Fitting a helical minibinder to the LytTR domain of LytT

A protein surface that mixes nonpolar side chains, exposed backbone and charged groups poses a compound problem: a binder must cover the first without leaving the others stripped of water and unpaired. Such a site lies on the HTH LytTR-type domain of the sensory transduction protein LytT from Oceanobacillus iheyensis.

The target sequence is LVVNLDEKMMVIDPNQIGFAAREGRTVKIHFISNEVIETKMNLKELEEKLSGFPFYRPHRSYLVNMDCIKEITPWFNGAYNLVIKDLAESTIPVSRTAAKGLFDALQG

The starting design, a 67-residue minibinder, is MSLIDQLEALAEQIKDKQDKKDALMFLSFGRNFLNSGKWSEEAKGYMRKTLRDFKKMIKRKLAEEAQ

Every structure and outcome described here comes from computation, and none has been measured in a laboratory.

In the starting complex, the binder's second helix lies against target residues including P74, Y80 and F103. The following loop meets target L106, and the third helix runs along the target strand from K70 to P74. Each round alters the current lead, the best design so far.

Round 1 makes the substitution F33Y in helix 2, where the phenylalanine has no lasting contact with the target. Modelled in the complex, the variant appears to be a stronger binder, and it becomes the current lead. The tyrosine makes no persistent contact either, so the interface does not explain the gain.

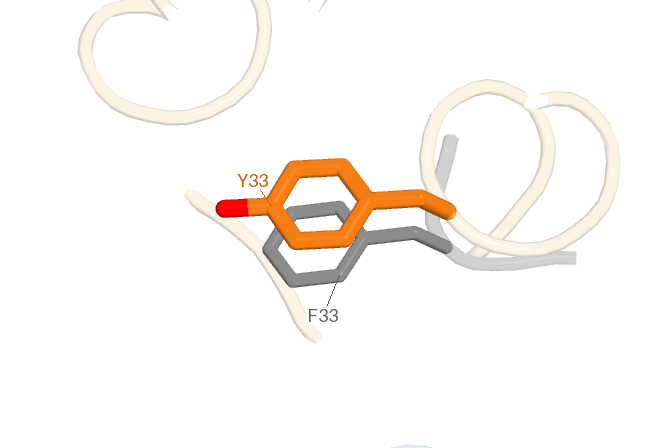
F33Y, with no target residue near enough to draw; close-ups show the old side chain in gray, the new one in orange and target residues in blue. The close-ups each come from a single predicted structure, whose polar contacts are dashed; the text goes by what most predictions agree on, which may be fewer bonds.

Round 2 pairs Y46Q with T50I in helix 3. Binder Y46 rests against target K70 and E71, while T50 hydrogen-bonds to the backbone of target I72 and touches P74. Introducing the pair is predicted to lower binding sharply, and the lead stands. The variant has no reliable placement. Isoleucine cannot supply threonine's hydrogen bond, and glutamine lacks tyrosine's flat ring; either loss could be responsible.

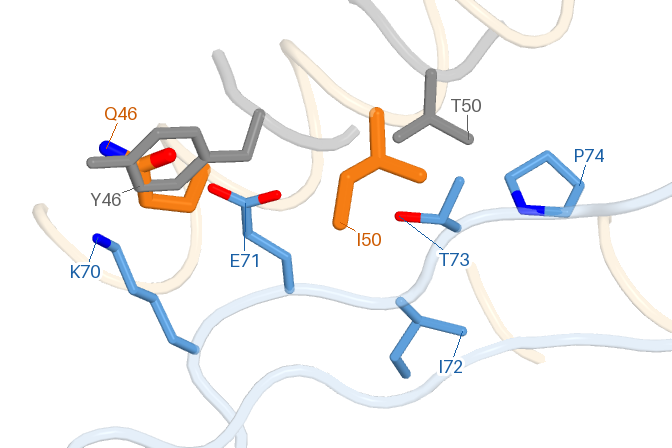
Y46Q and T50I beside the target strand from K70 to P74.

Round 3 combines Y46K with T50I, replacing the same two contacts with the target strand. In predicted binding, this is a long step backward from the current lead, again with an uncertain placement. Lysine might be repelled by target K70. The shared T50I is also suspect, but neither round isolates it.

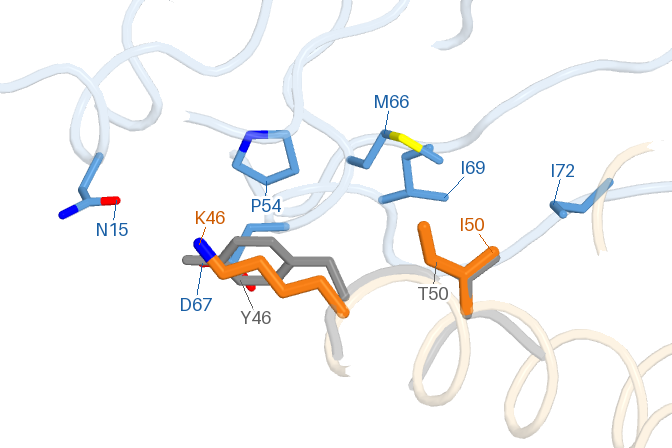
Y46K and T50I, with the old binder overlaid on the new pose, near target M66, D67, I69 and I72.

Round 4 tries M57Q in helix 3, where methionine lies against target P74 and W75. The substitution is predicted to be roughly neutral for binding and is not kept. Glutamine hydrogen-bonds to the backbone of target P74 and F76, and binder I14, D19 and F54 gain contact with F76. These additions may merely offset the lost methionine packing and the cost of removing water from an amide.

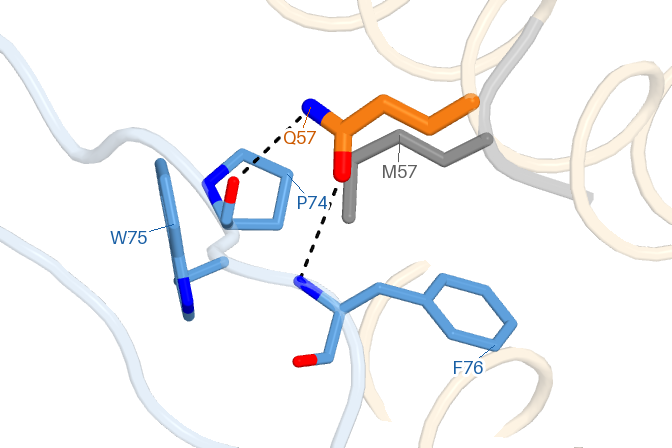
M57Q with target P74, W75 and F76.

Round 5 places Q18W and D22E in helix 2. Binder Q18 only grazes target R96, and D22 sits against target G78. Relative to the current lead, predicted binding deteriorates, and the pair is dropped. No dependable pose emerges. Glycine permits close approach, so the longer glutamate may fit poorly there, although the bulky tryptophan could equally be the cause.

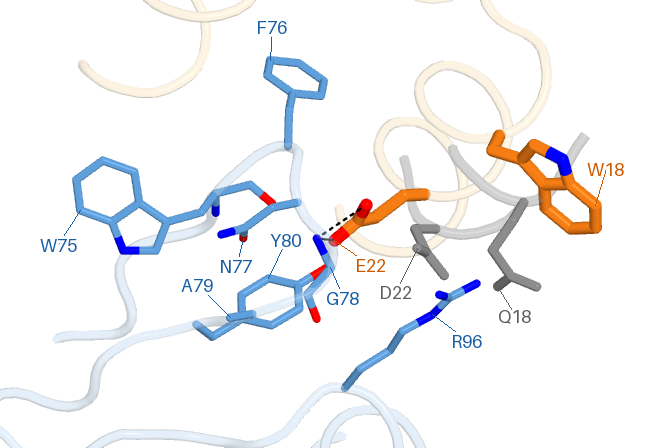
Q18W and D22E with target W75 through Y80 and R96.

Round 6 joins N32Y in helix 2 to F54V in helix 3. The asparagine brushes target Q107, and the phenylalanine covers target P74. Between variant and current lead, the predicted advantage lies heavily with the lead. The new contacts are uncertain. Aromatic rings stack well on proline, and valine may be too short to compensate, but its effect cannot be separated from that of N32Y.

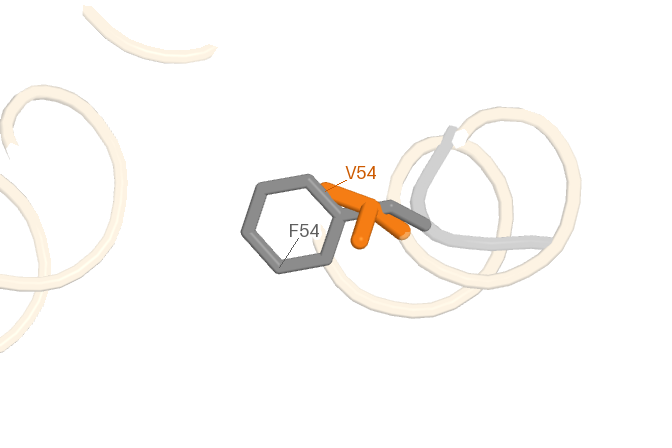
F54V, with the old binder overlaid on the new pose and no target residue near enough to draw.

Round 7 applies M57I to the methionine that touches target P74 and W75. The modelled variant seems a slightly weaker binder and is set aside. Isoleucine retains P74 but loses W75, probably because its branched chain lacks the reach of methionine or glutamine.

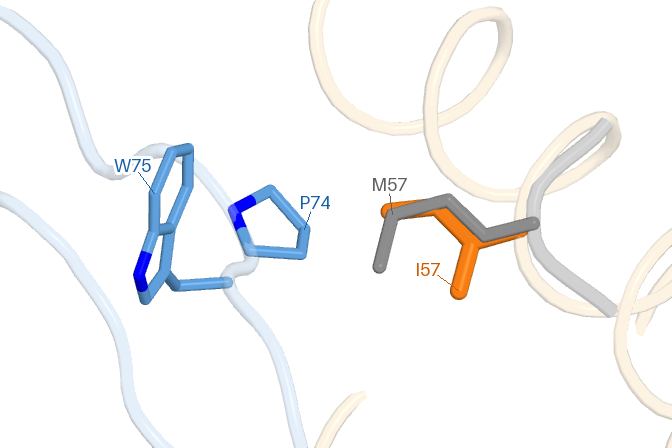
M57I with target P74 and W75.

Round 8 makes F26I in helix 2, where the ring nestles among target P74, Y80 and F103. Introducing isoleucine is expected to lower binding greatly, so F26 stays. The variant cannot be placed with confidence. Because both residues are hydrophobic, this single substitution suggests that the target's cluster of rings needs the size and flat shape of phenylalanine.

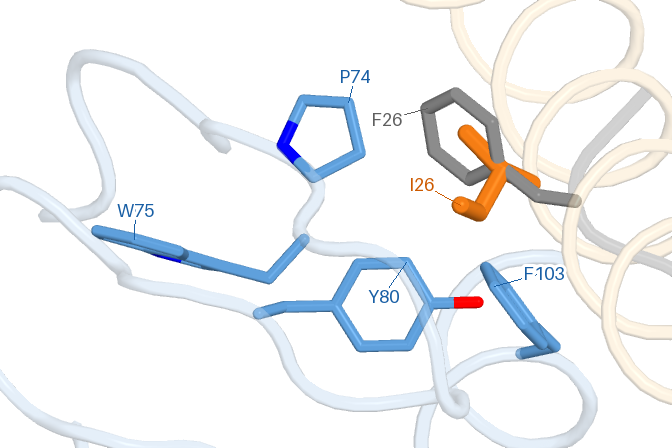
F26I with target P74, W75, Y80 and F103.

Round 9 combines M25R in helix 2 with T50S. Binder M25 leans on target K100 and F103, while T50 bonds to the target's I72 backbone and touches P74. In predicted binding, the pair is a slight improvement, and the variant becomes the current lead. Arginine keeps both of methionine's partners, plausibly packing with its hydrocarbon stem while its charge stays in water. Serine gives up P74 but preserves the hydrogen bond. Neither substitution can be credited alone.

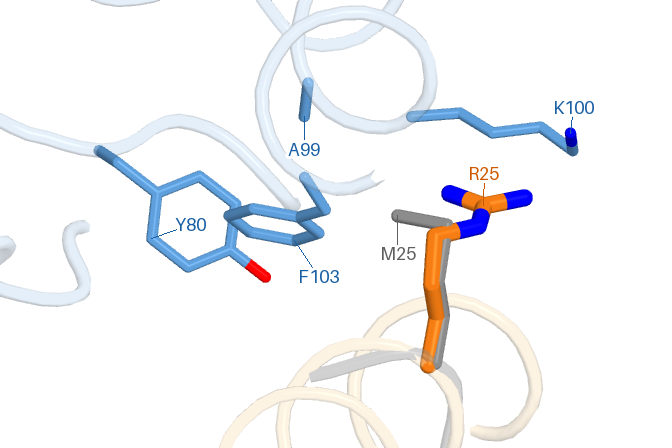
M25R with target Y80, A99, K100 and F103.

Round 10 tests Y46D, replacing the ring that lies across target K70 and E71. The substitution is predicted to be highly unfavorable for binding and is discarded. No trustworthy pose remains. Aspartate probably cannot cover the stems of those side chains, and it may repel E71. Loss of the ring would also fit the results with glutamine and lysine here.

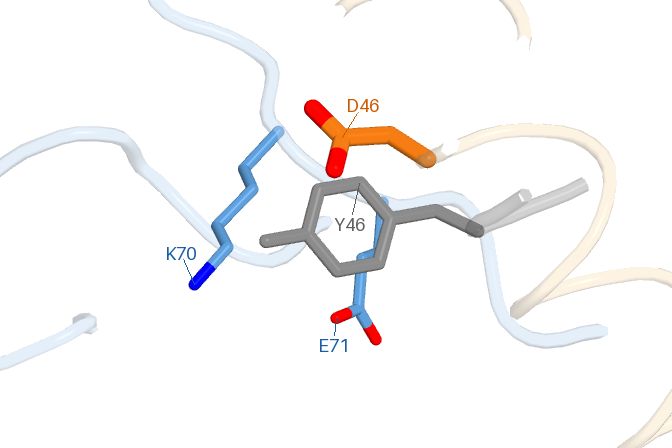
Y46D with target K70 and E71.

Round 11 brings together W39L and S50L. Binder W39 reaches target L106 from the loop, and S50 bonds to the target's I72 backbone. Relative to the current lead, predicted binding is about unchanged, and the lead is retained. The binder adopts a different pose, however, with L39 against target N34 and A88 and L50 against target P93. The tie therefore does not show that leucines suit the original interface.

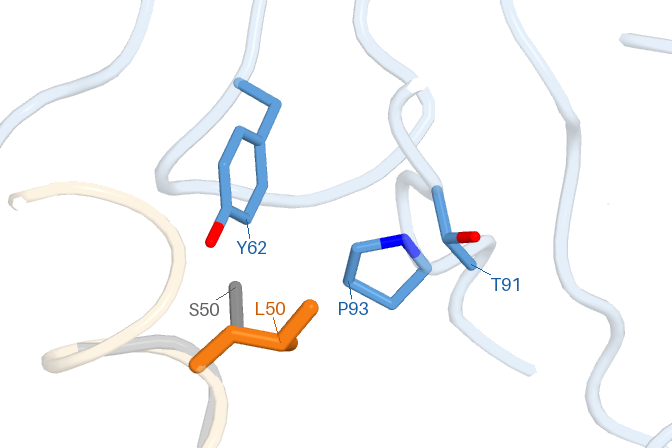
S50L, with the old binder overlaid on the new pose, near target Y62, T91 and P93.

Round 12 pairs F26Q with S50F, altering the ring among target P74, Y80 and F103 and the hydroxyl bonded to target I72. The computed comparison of binding strongly favors the current lead. The variant's placement is unresolved. A polar amide likely suits the ring cluster poorly, while phenylalanine adds bulk at the strand and cannot replace the hydrogen bond.

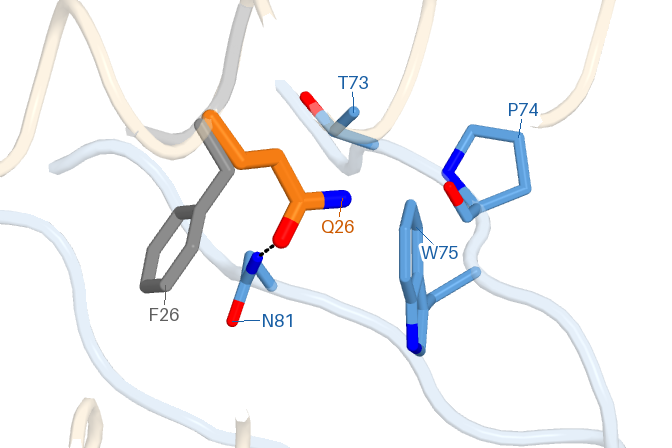
F26Q, with the old binder overlaid on the new pose, near target T73, P74, W75 and N81.

Round 13 introduces S28D in helix 2 together with F54Y. The serine lightly touches target Q107, and the phenylalanine rests on target P74. In the modelled complex the variant appears to bind more strongly, and it becomes the current lead. Both new residues keep the old partners, so the contacts leave the gain unexplained. Tyrosine does preserve an aromatic face for the proline, but either substitution could supply the benefit.

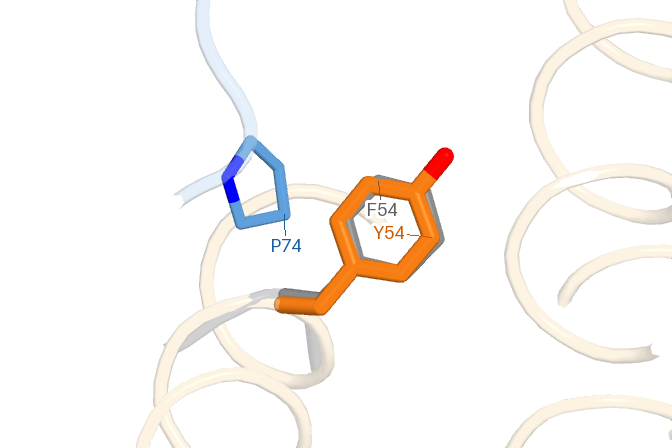
F54Y with target P74.

Round 14 makes R25W, where arginine lies along target K100 and F103. Introducing tryptophan is predicted to weaken binding severely, so R25 stays. The new contacts cannot be assigned reliably. Since methionine and arginine both fit, the position seems to accommodate a slender, flexible chain better than a rigid double ring.

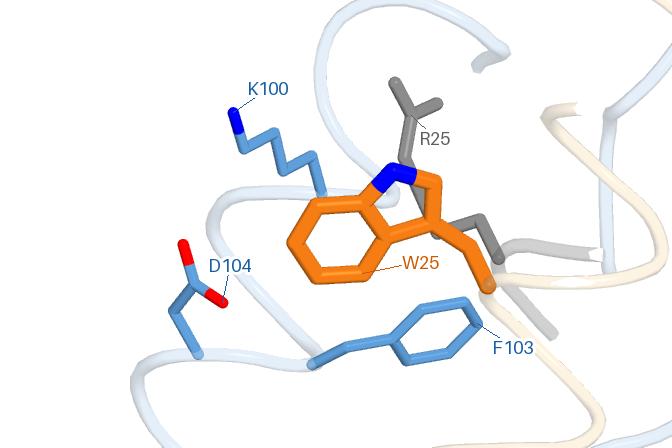
R25W with target K100, F103 and D104.

Round 15 combines F26V and F29Q in helix 2. Binder F26 meets target P74, Y80 and F103, and F29 meets target I72, F103, L106 and Q107. For predicted binding, this is a major step backward from the current lead, with no well-defined pose. Removing both rings probably leaves much of the nonpolar patch uncovered, though round 8 suggests that losing F26 alone could suffice.

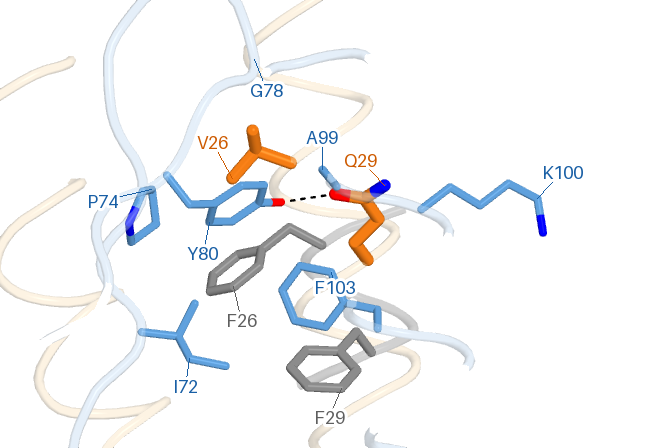
F26V and F29Q with target residues including I72, P74, Y80 and F103.

Round 16 couples F29L with M57E. The phenylalanine spans target I72, F103, L106 and Q107, and the methionine touches target P74 and W75. The pair is computed to be very unfavorable for binding and is not adopted. Without a dependable pose, the cause remains open: leucine may underfill the space, or glutamate may bring an unpaired charge to a spot that tolerates neutral glutamine.

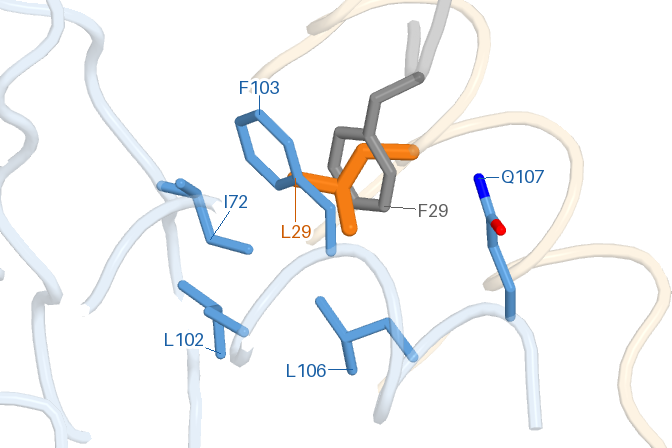
F29L with target I72, L102, F103, L106 and Q107.

The best design overall is the lead from round 13, carrying M25R, S28D, F33Y, T50S and F54Y. It is predicted to bind far better than the starting design, with moderate confidence in its interface.

Its sequence is MSLIDQLEALAEQIKDKQDKKDALRFLDFGRNYLNSGKWSEEAKGYMRKSLRDYKKMIKRKLAEEAQ

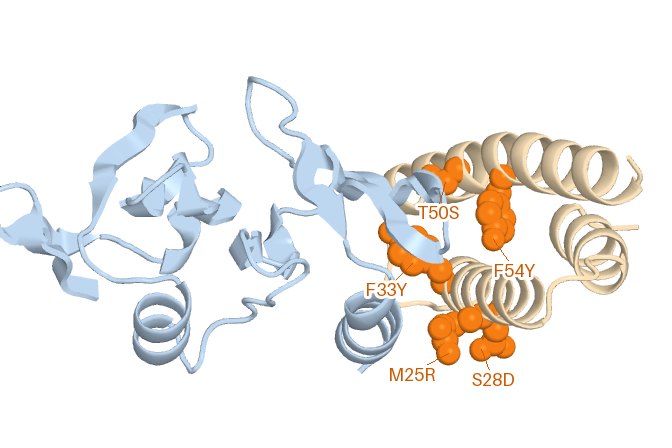
The final complex, with the target in pale blue, the binder in pale orange and side chains that differ from the start as orange spheres.

For this target, the predictions favor an aromatic core, with binder F26 and F29 around target F103, Y46 across target K70 and E71, and a ring at position 54 on target P74. The evidence is clearest for F26 and Y46, each replaced on its own. They also favor a small hydroxyl-bearing residue at binder position 50 for the target's I72 backbone, and long, flexible side chains at 25 and 57. Tyrosine at 33 helps without an evident contact.

Around this core, binder K38 and W39 hold target L106, and modelled salt bridges join binder D19 and D22 to target R96 and binder K49 to target E71, although none of these is tested singly. The predictions argue against stripping away the core rings, placing tryptophan at 25 or, more mildly, isoleucine at 57. Bulky nonpolar residues at 50 also warrant caution, since every variant carrying one either loses predicted binding or shifts to another pose.